# Editing a minibinder against an acyl carrier protein

A serine at the tip of a helix is the landmark of this site on the acyl carrier protein from Pseudoxanthomonas. In this protein family, that serine bears the phosphopantetheine arm that holds growing acyl chains. A 94-residue minibinder directed at the site was edited stepwise, and each variant was compared with the baseline, the best design up to that point. None of these binders was made or assayed, so every structure and outcome is a prediction.

Target sequence: MNEKDRILDRLRTMLQERFDADPNQVTEETKLSQLGVDSILMADMMIDIESDLDFTFKTLDLPKNPSVGDVVRLIQESMQPAG

Starting binder: MSEEERESLLRFFRIVFNTILLARDDGKSDDLIRVARRAEEKTGAKEAFEELLDEFKKADDSDEDVIEAFFEIAKEYLGEKAAEEFKEEFEEAQ

A model of the two together, with the target as the first chain:
């Protein structure tokens, strides 16, 4: 299982536990707003993601209404070593 | 300031900045304060949090006042270079 799939599975679990989202319906194209995640709940979730995966987001290059795939990309980018 | 203290401050300001970006146009100062408190609890940046708390309360849901206060306090604790980097990132996100 590659890194992207692992991150996506961890996000599905988190979205299920916190927002009752059906993980079978969550794809990279799913908008977080469709799951009831507003901007402040997104901030809470990002703090939890950092703790769960033991990293720190380096930047926040997300659109205003991000998809699950947007978050996966940002996590992958933030986990890359600097330089 | 020690390298460890600087890293804690960077993490704190990063979390708060990300929250401001996510909440732009629809965030409330009380919600920003709540998330900033979580950031303080995670990083230990108590003094920076207390200054942001005071300024976010004064901003009273004004997006412009919130982000301006963020840049000034980030400059105070992290220096002008770091504050300019946040400012550039904010302008790219608009």
């Amino acid at each position: 299982m590659n890194e992207k799939d692992r991150i996506l599975d961890r996000l599905r679990t988190m979205l299920q536990e916190r927002f009752d989202a059906d993980p079978n319906q969550v794809t990279e194209e799913t908008k977080l707003s469709q799951l009831g995640v507003d901007s402040i709940l997104m901030a809470d979730m990002m703090i939890d993601i950092e703790s769960d995966l033991d990293f720190t987001f380096k930047t926040l290059d997300l659109p205003k209404n991000p998809s699950v795939g947007d978050v996966v990309r940002l996590i992958q980018e933030s986990m890359q070593p600097a330089g | 300031m020690s390298e460890e203290e600087r890293e804690s401050l960077l993490r704190f300001f990063r979390i708060v900045f990300n929250t401001i970006l996510l909440a732009r146009d629809d965030g409330k100062s009380d919600d920003l304060i709540r998330v900033a408190r979580r950031a303080e609890e995670k990083t230990g940046a108590k003094e920076a949090f207390e200054e942001l708390l005071d300024e976010f309360k004064k901003a009273d849901d004004s997006d412009e006042d919130v982000i301006e206060a963020f840049f000034e306090i980030a400059k105070e604790y992290l220096g002008e270079k770091a504050a300019e980097e946040f400012k550039e990132e904010f302008e790219e996100a608009q």

At the outset, the binder's first helix placed I15 against target I47, N18 against L60, T19 against A43 and A23 against I40. Binder L22 lay among target M42, A43, L60 and the landmark S39, while binder R11 hydrogen-bonded to T56. From the second helix, D31 and V35 touched target I40 and A43, and R34, R38 and K42 formed salt bridges along the target's acidic D44, D48 and E50.

## L22->I and R38->W

With L22->I and R38->W, computed binding went down sharply. In the baseline, binder L22 had covered a largely nonpolar patch, and R38 had paired with target D44 and D48 while resting on I47. The variant could not be placed reliably on the target. Lost charge pairing or a poor fit of the branched isoleucine could have been responsible.

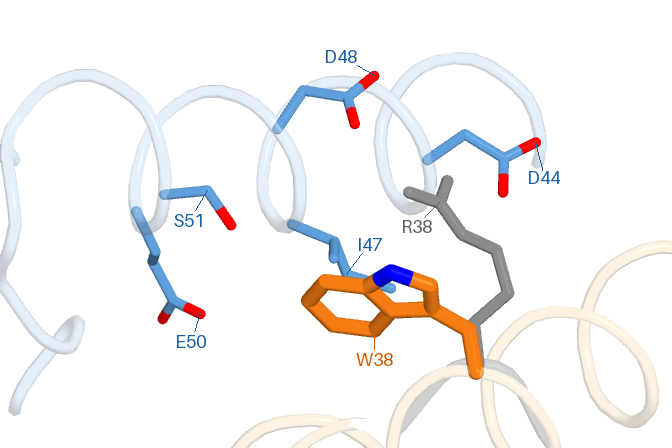
R38->W laid onto the earlier design's pose near target D44, I47 and D48, with the old side chain gray, the new one orange and target residues blue. Throughout, dashed lines are the polar contacts of just the one model drawn; the text counts only contacts that most of the models share.

## R11->K

The helix 1 edit R11->K left computed binding about level and was not kept. The arginine had hydrogen-bonded to target T56, which the shorter lysine only grazed. That bond apparently contributed little.

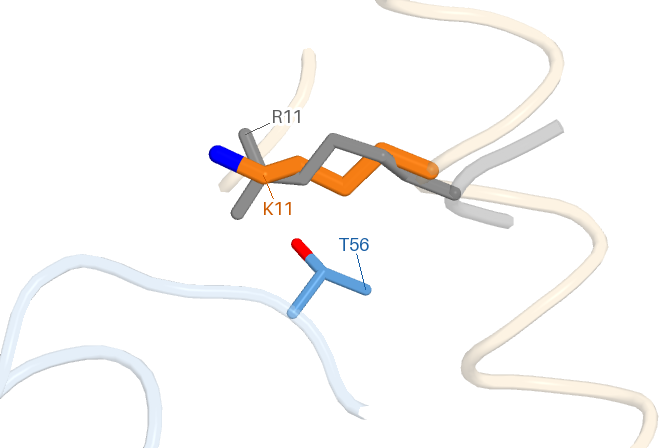
R11->K beside target T56.

## V35->I

Computed binding went up with V35->I in helix 2, and this variant became the baseline. Valine had rested on target A43, whereas isoleucine also reached I40 and D44. Elsewhere, binder K42 gained a hydrogen bond to target S51. The extra carbon probably filled spare room against the target helix.

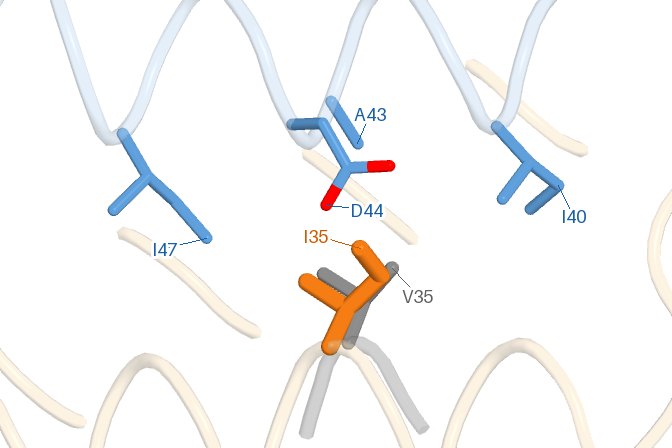
V35->I with target I40, A43, D44 and I47.

## A23->L and R38->K

Combining A23->L with R38->K made little difference to computed binding, so the baseline stood. Leucine, at the end of helix 1, settled against target S39 and I40, which alanine had scarcely reached. Lysine preserved the arginine's salt bridges to target D44 and D48. Either both edits were nearly neutral or their effects cancelled.

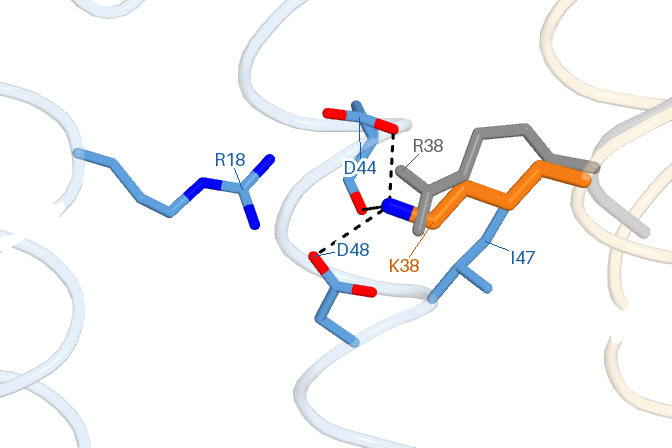
R38->K with target R18, D44, I47 and D48.

## L21->Y and D26->K

Computed binding held steady after L21->Y and D26->K, and neither was retained. Tyrosine in helix 1 lay against target L60 as leucine had, and loop position 26 lost its faint contact with target S39. Binder L22 gained a backbone hydrogen bond to S39, perhaps offsetting the bonds lost from binder R11 and K42 to target T56 and S51.

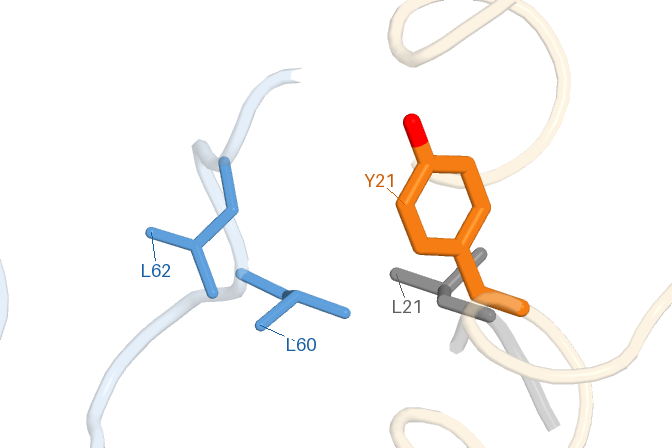
L21->Y near target L60 and L62.

## I15->T and A23->L

The pair I15->T and A23->L sent computed binding up, and both were carried forward. Threonine kept the contact with target I47 and added a hydrogen bond to E50, plausibly suiting a spot where nonpolar and charged surfaces meet. Leucine again met target S39 and I40. Binder R14 and N18 engaged the target loop at K58 and F57, although some contacts elsewhere disappeared. The earlier neutral variant containing A23->L hinted that threonine mattered, but neither edit was tested alone.

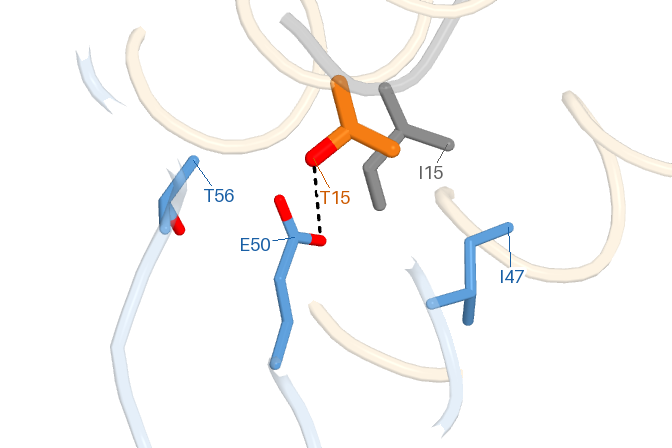
I15->T with target I47, E50 and T56.

## D31->W and E89->L

When D31->W was paired with E89->L, computed binding went far down. Tryptophan in helix 2 touched target I40 as aspartate had, and leucine in helix 5 made firmer contact with target T59. Despite some new contacts, binder R34 lost its salt bridge to target D44, and R14 its hydrogen bond to the K58 backbone. The bulky ring may have disturbed R34, one helical turn away, though E89->L could also have contributed.

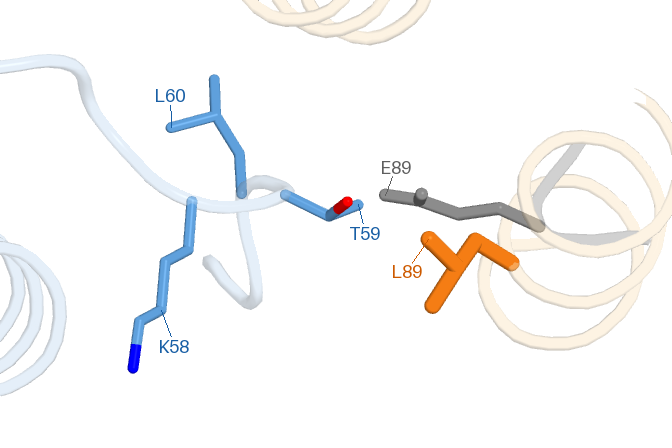
E89->L near target K58, T59 and L60.

## T15->Y and L21->V

Computed binding went down with T15->Y and L21->V, both in helix 1. Tyrosine still touched target I47 and hydrogen-bonded to E50, but valine fell short of L60, which leucine had reached. Binder R14 also lost its hold on target F57 and K58. Either edit might have loosened the helix from the target loop.

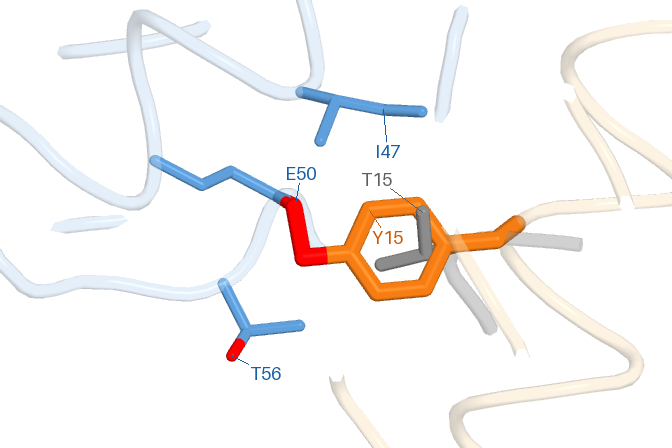
T15->Y with target I47, E50 and T56.

## R34->H and K42->Y

The helix 2 edits R34->H and K42->Y brought computed binding down. Salt bridges to target D44 and E50 gave way to hydrogen bonds, and binder position 42 lost its bond to the target F55 backbone. New links from binder R11 to target D54 and T56 evidently did not compensate. Removing positive charge opposite an acidic surface was a likely cause, though the share of each edit was unresolved.

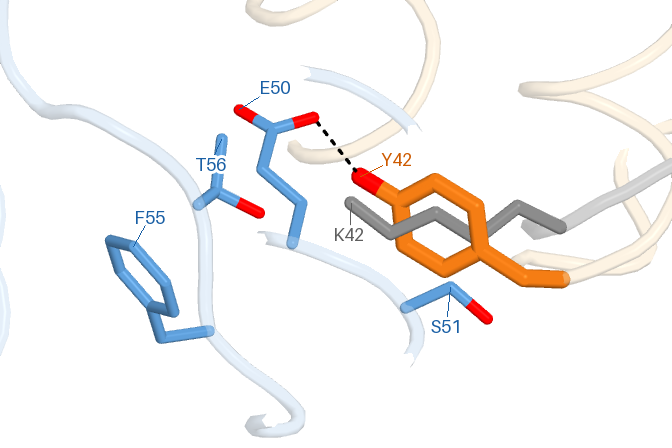
K42->Y with target E50, S51, F55 and T56.

## R38->K

On its own, R38->K left computed binding essentially unchanged, and the baseline kept arginine. Lysine maintained the salt bridges to target D44 and D48 and the contact with I47, but not the hydrogen bond to the D44 backbone. Binder L23 and I35 slipped away from target S39 and I47. Either positive side chain seemed adequate in this setting.

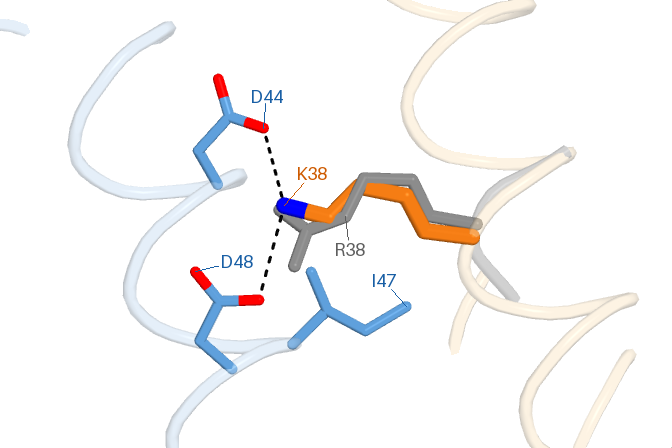
R38->K with target D44, I47 and D48.

## R34->M

Computed binding went down after the single edit R34->M. Arginine had formed a salt bridge with target D44, whereas methionine, long but uncharged, merely brushed it. No other contact changed, which suggested that this charge pair was valuable and that its loss had also hurt the variants containing D31->W and R34->H.

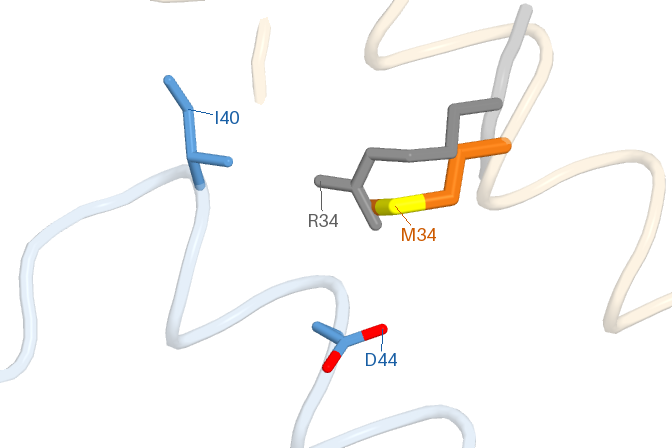
R34->M near target I40 and D44.

## L22->F and D26->N

With L22->F and D26->N, computed binding went up, giving a new baseline. Phenylalanine lay against target S39, M42 and L60, where leucine had touched M42, A43, M46 and L60. Asparagine gave up the aspartate's hydrogen bond to S39, while binder N18 and L23 gained contacts with target T59 and A43. The broad ring may have covered the nonpolar patch better, but removing a negative charge near an acidic target could also have helped.

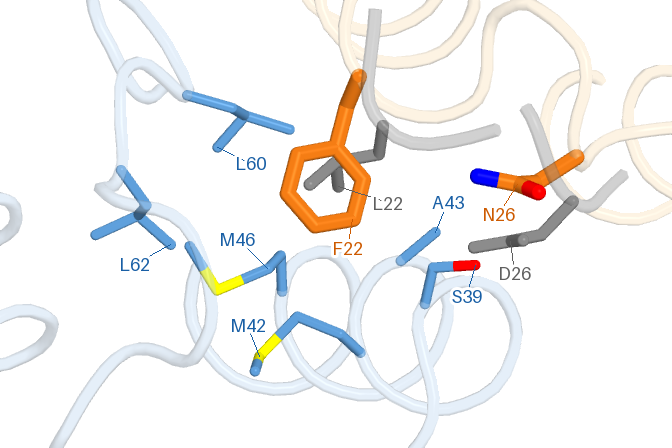
L22->F and D26->N with target S39, M42, A43, M46 and L60.

## T19->V and K42->N

Computed binding went up with T19->V and K42->N, and both joined the baseline. Valine, like threonine, only skimmed target A43 and L60, and it also approached I47. Asparagine touched target S51 but surrendered the lysine's salt bridge to E50 and hydrogen bonds to F55 and T56. Binder T15 gained contact with E50, and I35 lost it with A43. These contacts did not readily explain the gain, although valine may have suited its nonpolar surroundings better.

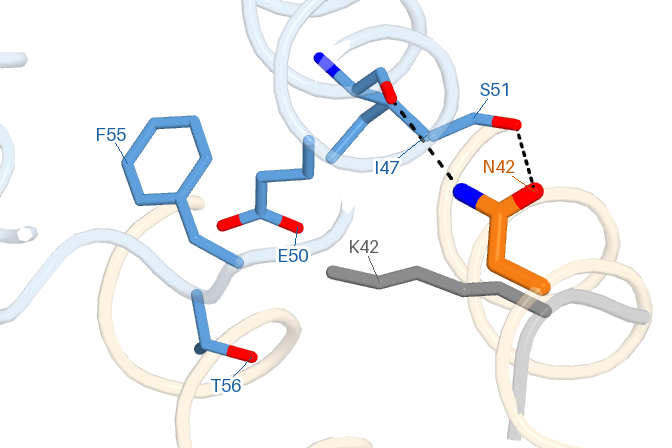
K42->N with target I47, E50, S51, F55 and T56.

## A93->S

The edit A93->S had no appreciable effect on computed binding and was set aside. At this position in helix 5, neither alanine nor serine made lasting contact with the target.

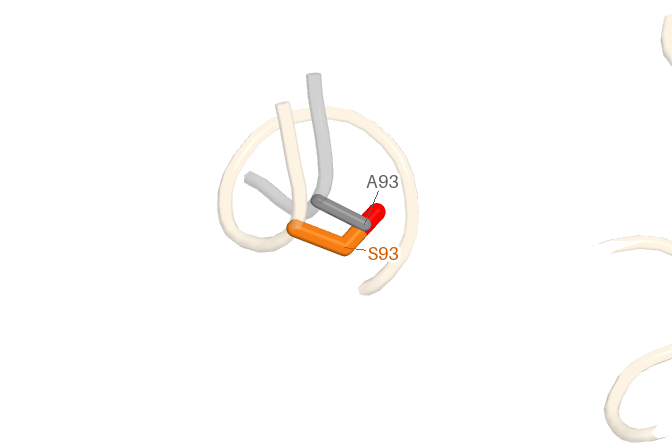
A93->S, with no target residue close enough to be drawn.

## F22->K and D31->W

Together, F22->K and D31->W drove computed binding steeply down. Binder F22 had lain against target S39, M42 and L60, and D31 against I40, but the variant yielded no dependable bound arrangement. Burying a charge on the nonpolar patch would probably be costly. However, D31->W had already featured in a large drop, so lysine could not take sole blame.

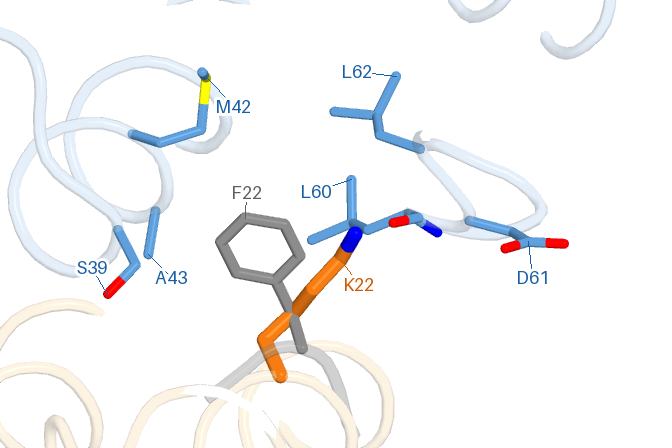
F22->K laid onto the earlier design's pose near target S39, M42, A43 and L60.

## R38->K on a later baseline

This time R38->K moved computed binding up, and it was kept. In this baseline the arginine still paired with target D44 and D48, but no longer touched I47 or bonded to the D44 backbone. Lysine retained the salt bridges and nestled against D44, while remaining near the like charge of target R18. Binder T15 and V19 gained contact with target I47, and F22 with A43. The smaller side chain may have allowed closer seating once the surrounding positions had changed, which would fit its earlier neutrality.

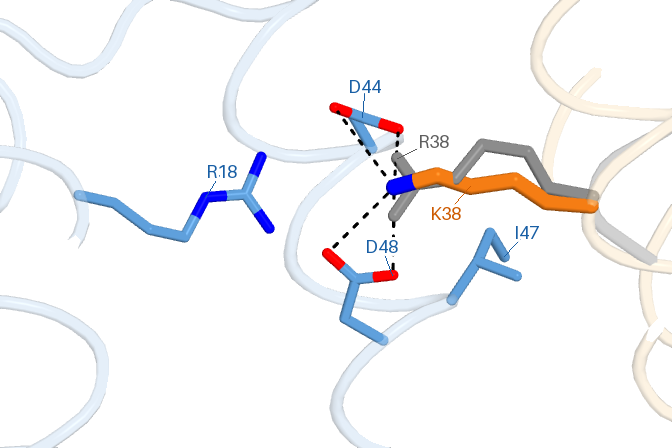
R38->K among target R18, D44, I47 and D48.

## V19->K and N26->S

Computed binding went down heavily with V19->K and N26->S. The binder adopted a different pose, with lysine lying against target L60 where valine had met I47. Serine lost the asparagine's light contact with target S39 and I40. Since position 26 was peripheral, a long, charged side chain in the nonpolar centre was the likelier cause, though it was not isolated.

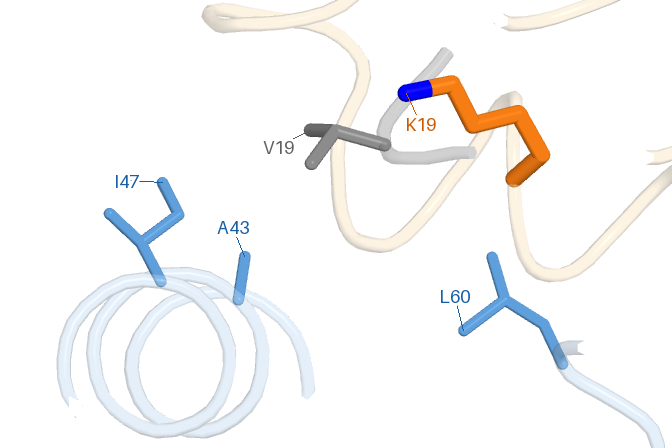
V19->K with target A43, I47 and L60.

## The resulting design

The best design was the baseline established by the last R38->K edit. It carried I15->T, T19->V, L22->F, A23->L, D26->N, V35->I, R38->K and K42->N. Its computed binding was far above that of the start, and its interface was predicted with confidence.

Final binder: MSEEERESLLRFFRTVFNVILFLRDNGKSDDLIRIARKAEENTGAKEAFEELLDEFKKADDSDEDVIEAFFEIAKEYLGEKAAEEFKEEFEEAQ

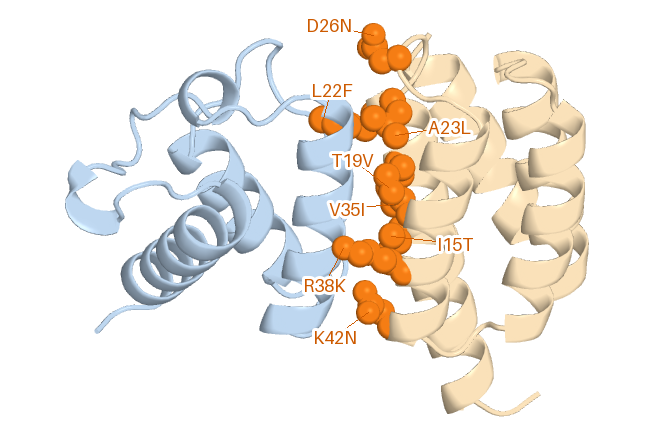
The whole final complex, with the target pale blue, the binder pale orange and side chains that differ from the start as orange spheres.

## What this target wants from a binder

The predictions favored a nonpolar centre presented by two helices. Binder F22 and L23 together covered target S39, I40, M42, A43 and L60, a compact V19 met I47, and I35 fitted against A43, D44 and I47. Among these, only I35 had its benefit isolated.

Beside that centre, they favored positive charge facing target D44 and D48: arginine at binder position 34 and, depending on the surrounding edits, lysine at 38. Near target E50 and S51, the small polar binder residues T15 and N42 sufficed without a salt bridge. Binder R14 and N18 held the target loop through hydrogen bonds to the backbone of K58 and F57.

The predictions disfavored removing the charge at binder position 34. On the less direct evidence of paired edits, they also argued against lysine at 19 or 22, tryptophan at 31 or 38, and a bulky residue at 15 combined with a shorter one at 21.